The binder covered a largely helical surface of the tellurite resistance protein TerB. Most of it lay along the N-terminal helix, where leucines, alanines and aromatic side chains sit among lysines, and the rest came from neighboring helices and loops, including the C-terminal end. Every structure and outcome described here was computed, and none was measured in an experiment.

Target sequence: MALEWLKTNFAAAKKAALDEVGKYKNAKFHEGVIAACAKMAYADGIVDPKEKQKMMGFIQNSDVLSVFKIEDSITLWKKWAAKYDNDKDFADMEALQAIGKNKADSGAARTLVRVVILVANSDNNFDKDEVKSAVEICRELGLDPSEFNLAA

Starting minibinder, 90 residues: MNVMKILNKYESRLLKAFERFENGEISEEEVRKYIREMRKKIEELMRAIANDPNYPIYRKLLPDYYAIVERAEELLDELVKEREEEKRRQ

Structure prediction before any mutation:
């Protein structure tokens, strides 16, 4: 009784808190989020296999991304990581295009930026290159970077 | 700071404490310690993110978690009372 009540209520609280992300549960938003995560991971140009596995771990363990099937998130991450490994400049252009598909819905655009910041900064370590990439994402979405504490 | 990872850690500890208490493995006081530790951590997290625009999800989540932890103490009191009544009947 007590244990089951606690389990149920903790789960309900998490679900209620994630409702905002759940409003945008669609493939366009999902790919935009993962493309943005890849852009953040490759912000300084080179990501070795250890760093790629670390980002995949952040994606797998993010409760914020739990509104999507984990297999879909892993598939998208591998797709974008491969694009970046092949040609960073071309991958950056393609990532901004995928991100930008969310520009028309300003609620989705803001939610995308916030989710990406939370996933990419999950170890609380946001460097200068990552800030620059996040600013580029904001601008692609027509958003003011200062809204997210990115204008330093 | 990974707010959800921290919350999951303390949630897991509290749930396990209640399970172990119901199995007779730990004392009421040990469960109350876990309740106090989780309450304190939630208060710390609330202060840490109070004015950060990047944490809107957690501004709703943390008060909900706090209320659940407050209720956990009441549920523990009920379990202790039921256990004492059961012992008197045996």
């Amino acid at each position: 009784m007590a244990l089951e009540w606690l389990k149920t209520n903790f789960a309900a609280a998490k679900k209620a808190a994630l409702d905002e992300v759940g409003k945008y549960k669609n493939a366009k938003f999902h790919e935009g989020v993962i493309a943005a995560c890849a852009k953040m991971a490759y912000a300084d140009g080179i990501v070795d296999p250890k760093e790629k596995q670390k980002m995949m771990g952040f994606i797998q363990n993010s409760d914020v991304l739990s509104v999507f099937k984990i297999e879909d998130s892993i598939t998208l991450w591998k797709k974008w990581a491969a694009k970046y490994d092949n040609d960073k400049d071309f991958a950056d252009m393609e990532a901004l295009q995928a991100i930008g598909k969310n520009k028309a819905d300003s609620g989705a655009a803001r939610t995308l930026v916030r989710v990406v910041i939370l996933v990419a900064n999950s170890d609380n370590n946001f460097d200068k290159d990552e800030v620059k990439s996040a600013v580029e994402i904001c601008r692609e979405l027509g958003l003011d970077p200062s809204e997210f504490n990115l204008a330093a | 700071m990974n707010v959800m990872k921290i919350l999951n850690k303390y949630e897991s500890r509290l749930l396990k404490a209640f399970e172990r208490f119901e199995n007779g493995e730990i004392s009421e006081e040990e469960v109350r310690k876990y309740i106090r530790e989780m309450r304190k951590k939630i208060e710390e997290l609330m202060r840490a993110i109070a004015n950060d625009p990047n944490y809107p999800i957690y501004r709703k989540l943390l008060p909900d978690y706090y209320a659940i932890v407050e209720r956990a103490e009441e549920l523990l009191d009920e379990l202790v009372k039921e256990r004492e009544e059961e012992k008197r009947r045996q």

In the starting model, the binder's first and third helices lay against the target's N-terminal helix. Binder L15, F18, Y65, I68 and L75 gathered around target L6 and F10, while binder N8 and E11 made polar contacts with target K14. The loop before the binder's third helix reached the target's C-terminal end.

The first mutant, L15M+D52Y, was predicted to be deleterious. L15, on the binder's first helix, had nestled among target L3, L6, K7 and F10, whereas the binder's loop residue D52 only grazed target N149. The mutant could not be placed reliably on the target, so there were no new contacts to inspect and neither change could be singled out. The starting design remained the current lead.

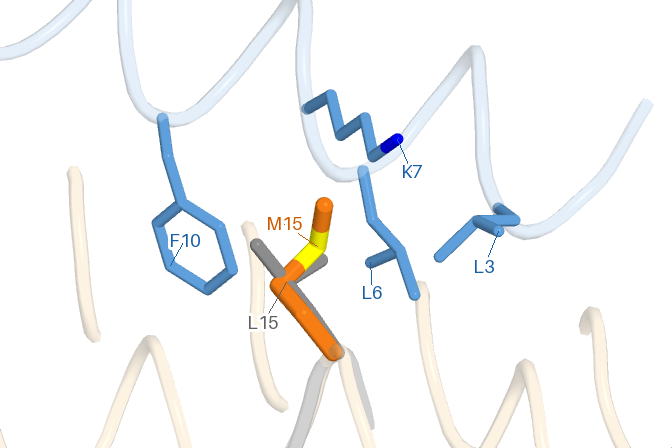
L15M laid onto the earlier design's pose, with the old side chain in gray, the new one in orange and target L3, L6, K7 and F10 in blue. Only one of the repeated predictions is pictured each time, with dashes for its possible hydrogen bonds; the description keeps to bonds found in a majority of the models.

E19N was expected to make little difference. The glutamate on the first helix had rested against target L3, and the shorter, uncharged asparagine did the same, suggesting that this contact did not depend on charge. The change was not kept.

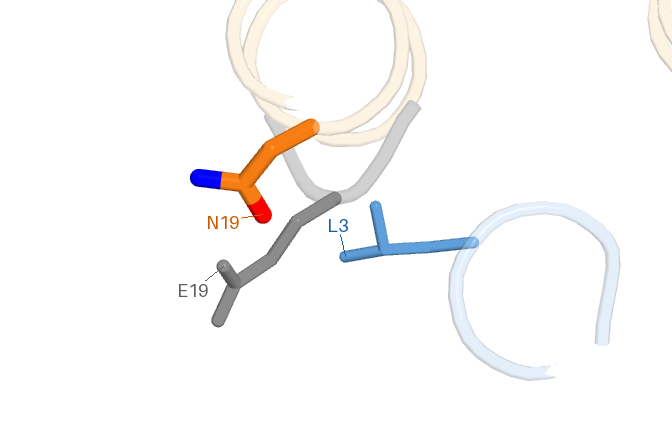
E19N beside target L3.

M4F+P53I was favored by the calculation. On the first helix, M4 had touched target K14 and D63; phenylalanine kept these and also reached target L18 and V64. In the loop, P53 had leaned on target N149, whereas isoleucine settled against target I117 and F148 and hydrogen-bonded through its backbone to target R114. Binder N54 gave up target I117 and F148 for L118, and binder N2 and K60 picked up target L118 and A17, respectively. Both new side chains plausibly covered more nonpolar surface, though their contributions could not be separated. This mutant became the current lead.

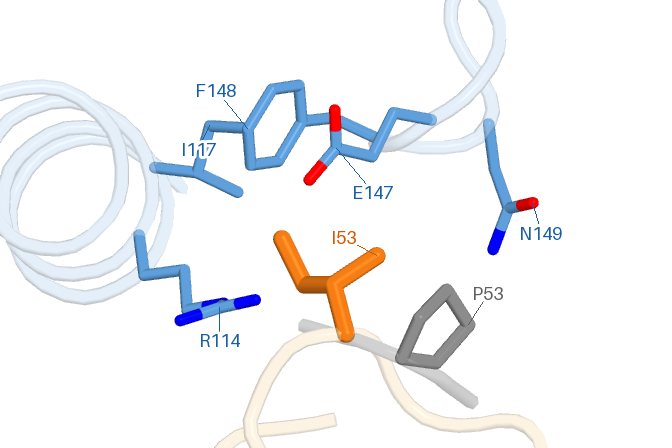
P53I with target R114, I117, E147, F148 and N149.

With I57V+K60G, the prediction was strongly deleterious. Both original residues, on the third helix, had contacted target A17. Valine still did so and also touched target E20, but glycine made no lasting contact. The binder shifted: its L61 gained target A13, its N2 left target L118, and its I53 lost target I117 and the hydrogen bond to R114. Smaller side chains, or a helix loosened by glycine, may have unseated the nearby loop. Neither change was retained.

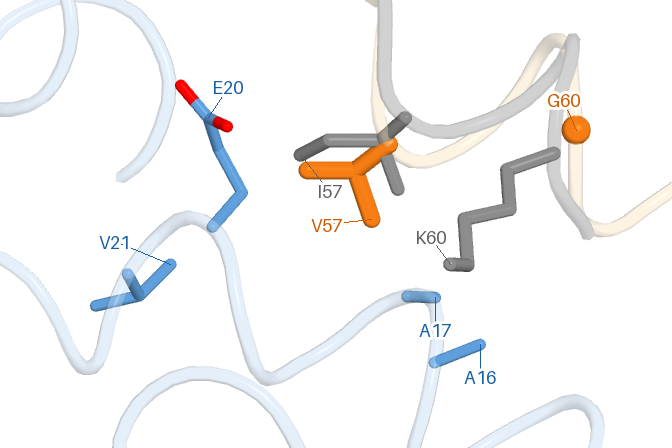
I57V+K60G near target A16, A17, E20 and V21.

I53D was expected to hurt a great deal. Isoleucine had held the binder's loop against target I117 and F148, with its backbone bonded to target R114, and with aspartate no dependable arrangement of the complex emerged. The likely difficulty was a small, charged side chain facing a hydrophobic patch, which the nearby arginine apparently could not offset. The current lead kept I53.

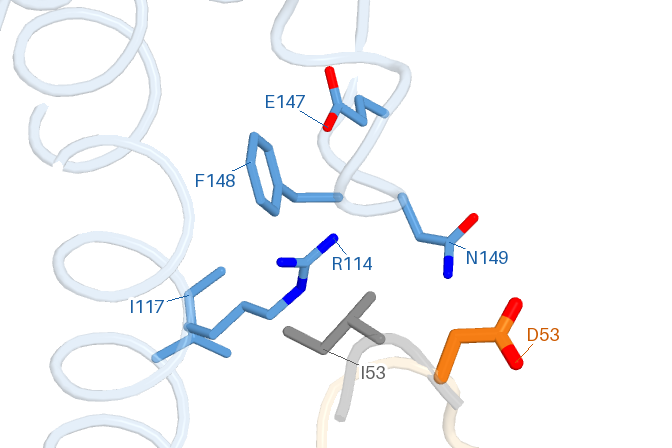
I53D with target R114, I117, E147, F148 and N149.

The calculation disfavored M1R. The methionine at the binder's N-terminus had only brushed target N124, and arginine found no consistent partner on the target. So faint a contact did not explain the result, and the change was dropped.

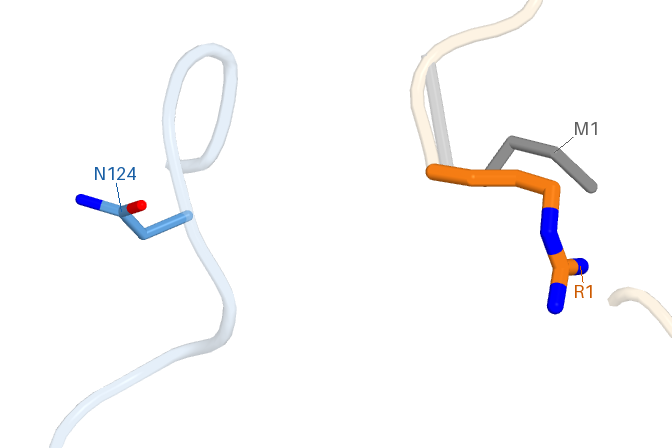
M1R beside target N124.

G24D was predicted to be neutral. Neither residue engaged the target from this position in the loop after the first helix. On the third helix, binder L79 gained a contact with target A2 while binder A72 lost one with target L6, with no evident net effect. The glycine stayed.

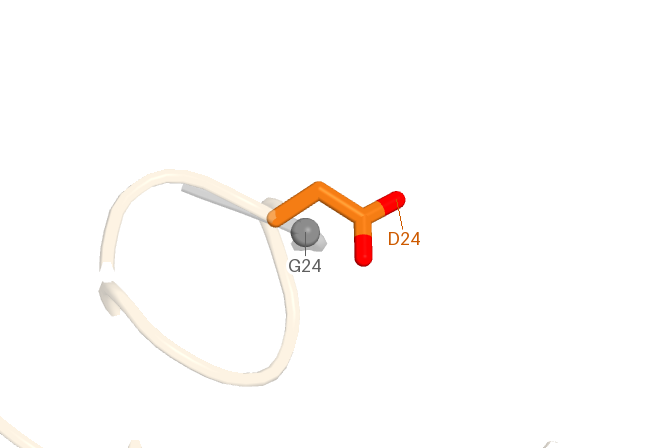
G24D, with no target residue close enough to be drawn.

For I57M, the predicted effect was beneficial. Isoleucine had lain against target A17, whereas methionine reached from the third helix to target E20 and V64. Around it, binder K60 formed a salt bridge with target E20, binder I53 added packing against target R114, and binder F4 met target L118, which binder N54 released. The longer, unbranched side chain probably fitted better between the target's helices and let its neighbors settle. I57M joined M4F+P53I in the current lead.

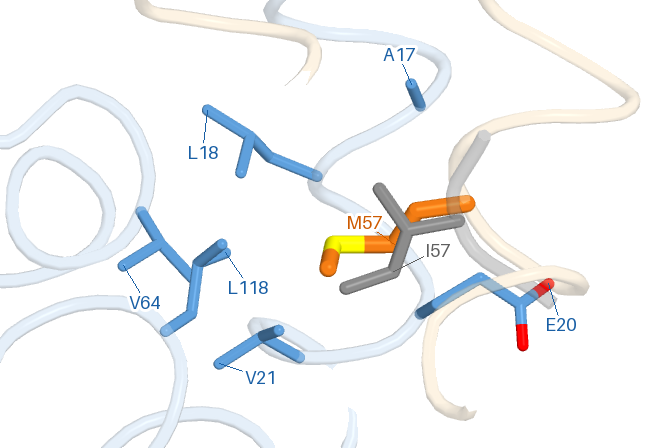
I57M among target A17, L18, E20, V21, V64 and L118.

F4Y was heavily disfavored by the calculation. Phenylalanine had contacted target K14, L18, D63 and L118; tyrosine kept L18 and D63 and gained V64, but lost K14 and L118. Binder K60 also moved to target A16, giving up A17 and the salt bridge with E20, and binder I53 no longer packed against target R114. Since tyrosine adds only a hydroxyl, the site may have lacked either the room or a hydrogen-bonding partner for it. F4 was retained.

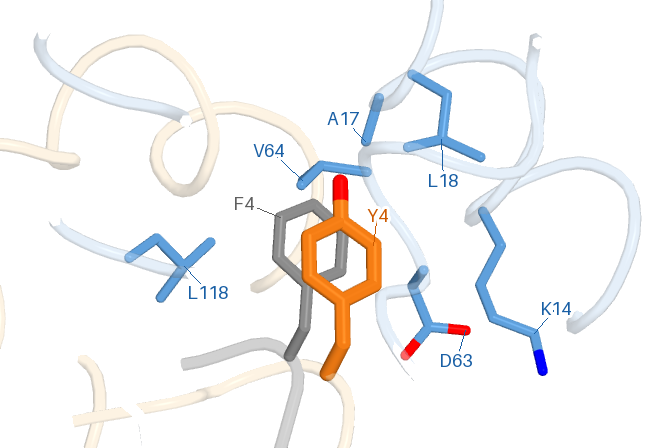
F4Y among target K14, A17, L18, D63, V64 and L118.

The mutant I53P+P56N was expected to hurt considerably. The restored proline kept the backbone hydrogen bond to target R114 but lost isoleucine's packing against target R114, I117 and F148. Early in the third helix, binder P56 had touched target E20, while asparagine only skimmed target R114. Binder N2 and F4 both left target L118, and binder M57 left target E20. New contacts, including hydrogen bonds from binder M1 and N54 to the target backbone, apparently did not compensate. Lost hydrophobic packing at binder position 53 was a plausible cause, although P56N may have contributed, and both changes were discarded.

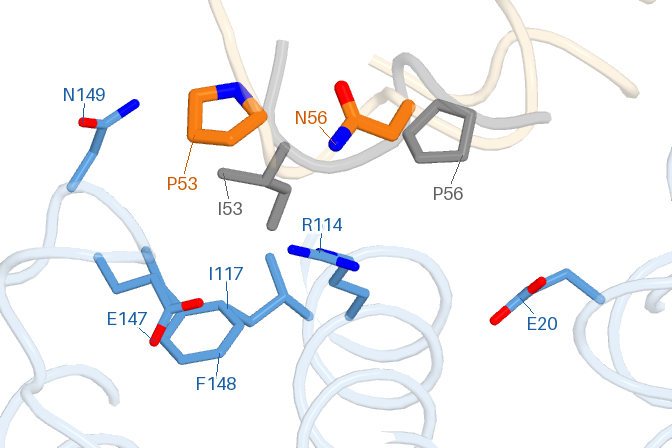
I53P+P56N with target E20, R114, I117, E147, F148 and N149.

L75M came out neutral in the prediction. Toward the far end of the third helix, leucine and methionine both lay against target A2, W5 and L6, although binder L79 lost its contact with target A2. One medium-sized nonpolar side chain seemed to serve as well as the other, and the current lead was unchanged.

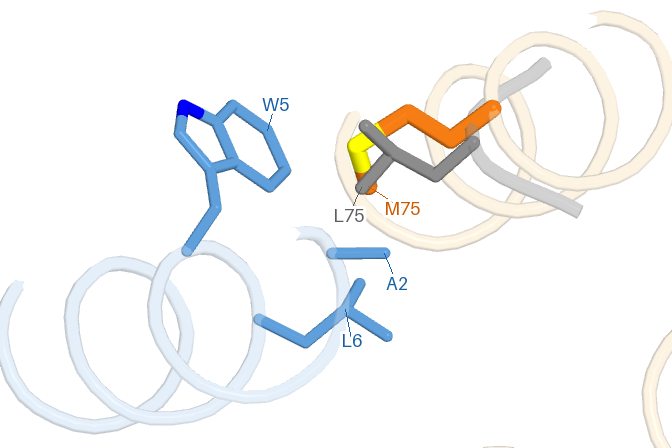
L75M against target A2, W5 and L6.

N2D was expected to help. Near the binder's N-terminus, asparagine and aspartate both touched target L118, and the only other difference was that binder F4 lost its contact with that leucine. The contacts therefore did not account for the gain. Aspartate often stabilizes the start of a helix through capping and a favorable interaction with the helix dipole, which could have applied here. The change was carried into the current lead.

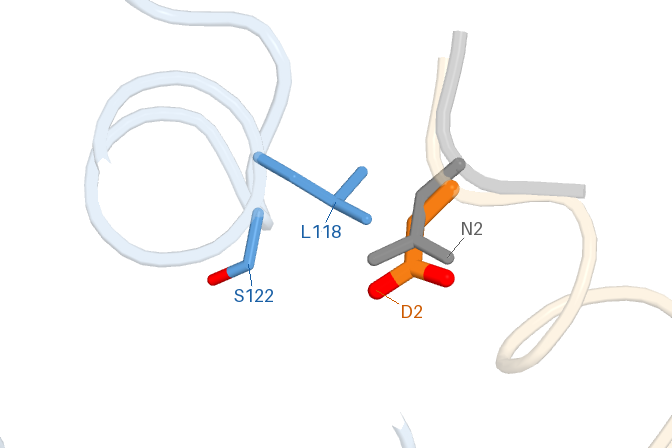
N2D near target L118 and S122.

The calculation was indifferent to R32Y+E37L. Both positions lay on the binder's second helix and had no persistent contact with the target before or after. Binder L14 lost target F10 and binder L75 lost target L6, without apparent cost. The pair was not adopted.

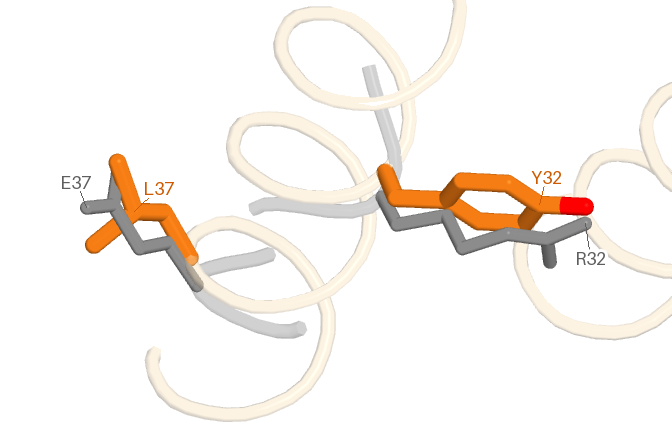
R32Y+E37L, with no target residue near enough to be shown.

L75M, tried again now that the current lead carried D2, was once more predicted to be neutral. Methionine took over leucine's contacts with target A2, W5 and L6, and this time nothing changed elsewhere. Leucine was kept.

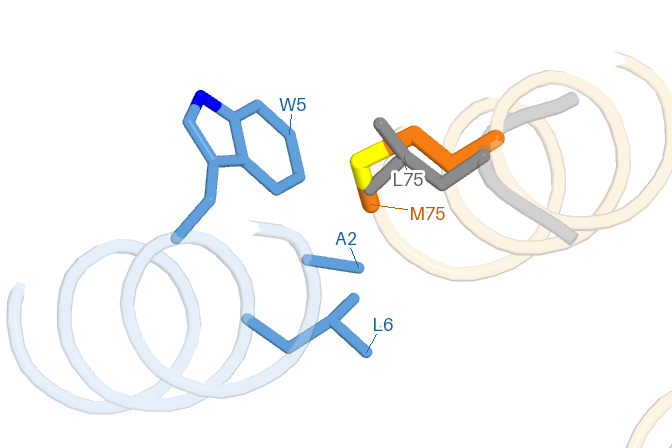
L75M with target A2, W5 and L6.

Combining changes as E37L+L75M was expected neither to help nor to hurt. Binder position 37 stayed clear of the target with either side chain, and binder M75 sat against target A2, W5 and L6 as leucine had. The unaltered contacts matched the outcome, and the current lead stood.

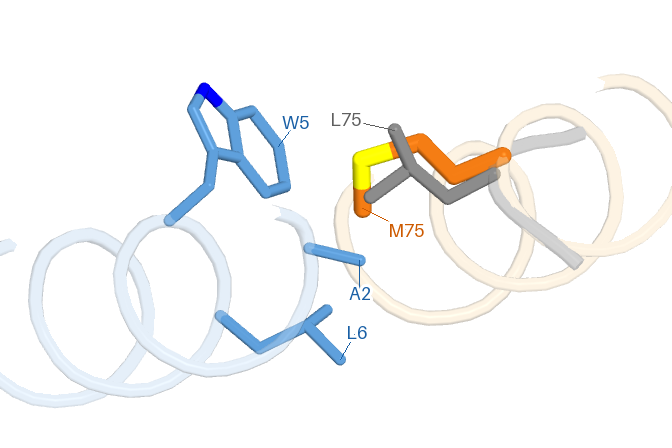
L75M from the E37L+L75M mutant, beside target A2, W5 and L6.

L61D was predicted to be severely deleterious. From the third helix, leucine had pressed against target K14 and A17, and the aspartate mutant yielded no trustworthy model of the complex. An acid beside a lysine might look attractive, but leucine was probably covering the lysine's hydrocarbon stem and the alanine's methyl group, where a carboxylate would be costly to bury. Aspartate is also poorly suited to the middle of a helix. The change was rejected.

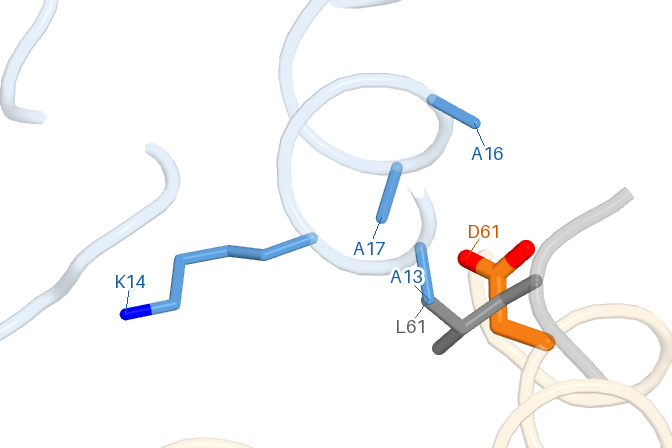
L61D facing target A13, K14, A16 and A17.

For I53K+I68L, the calculation was strongly unfavorable. Binder I53 had packed against target R114, I117 and F148, and binder I68, on the third helix, against target N9 and F10. The mutant's position on the target was too uncertain to read contacts from. A lysine facing hydrophobic residues and an arginine was the likelier culprit, given the result with aspartate there, but I68L was never tested alone. Neither change went forward.

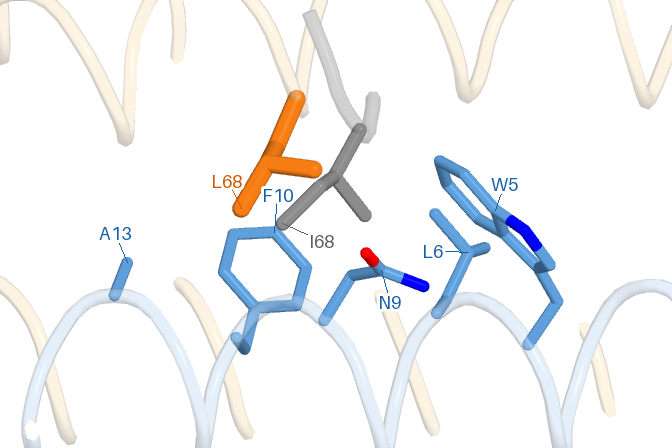
I68L with target W5, L6, N9, F10 and A13.

F21Y had essentially no predicted effect. Neither ring made sustained contact with the target from this position on the first helix, so the added hydroxyl presumably had nothing at the interface to disturb. The phenylalanine remained.

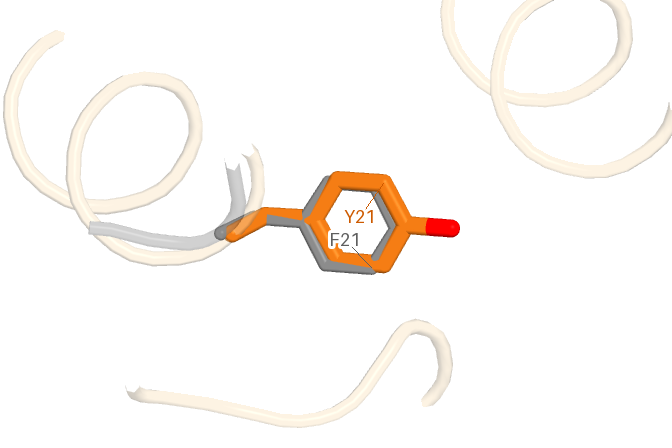
F21Y, with no target residue within drawing distance.

The best design overall carried N2D+M4F+P53I+I57M. The calculation favored it over the starting design by a wide margin, and its interface was modelled with confidence.

Final sequence: MDVFKILNKYESRLLKAFERFENGEISEEEVRKYIREMRKKIEELMRAIANDINYPMYRKLLPDYYAIVERAEELLDELVKEREEEKRRQ

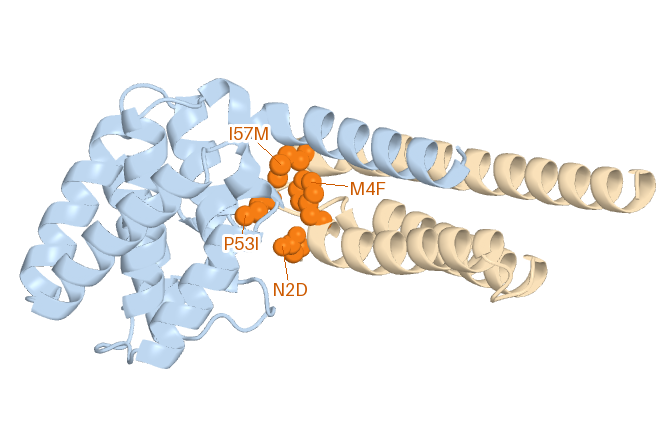
The whole final complex, with the target in pale blue, the binder in pale orange and the side chains of N2D+M4F+P53I+I57M as orange spheres.

Taken together, the predictions favored a binder that laid a hydrophobic face along TerB's N-terminal helix. Binder L14, L15, F18, M38, Y65, I68, A72 and L75 covered the stretch around target L6 and F10, binder N8 hydrogen-bonded to target K14 and D63, and binder E11 formed a salt bridge with target K14. Most of these were never varied, so their importance was inferred from the models alone. Binder position 75 accepted leucine or methionine, and the changes at binder positions 19, 21, 24, 32 and 37 were neutral.

The predicted gains came at the other end of the interface. There the calculation preferred a binder with phenylalanine at position 4 against target K14, L18 and D63, isoleucine at 53 against target R114, I117 and F148, methionine at 57 reaching target E20 and V64, and aspartate at 2. Alongside these, binder K60 paired with target E20 and binder L61 covered target K14 and A17. On the binder, the predictions argued most clearly against aspartate at 53 or 61 and a hydroxyl on the ring at 4, and less strongly against arginine at 1. From paired changes only, they also cautioned against L15M+D52Y, against proline or lysine at 53, and against shrinking 57 and 60 together.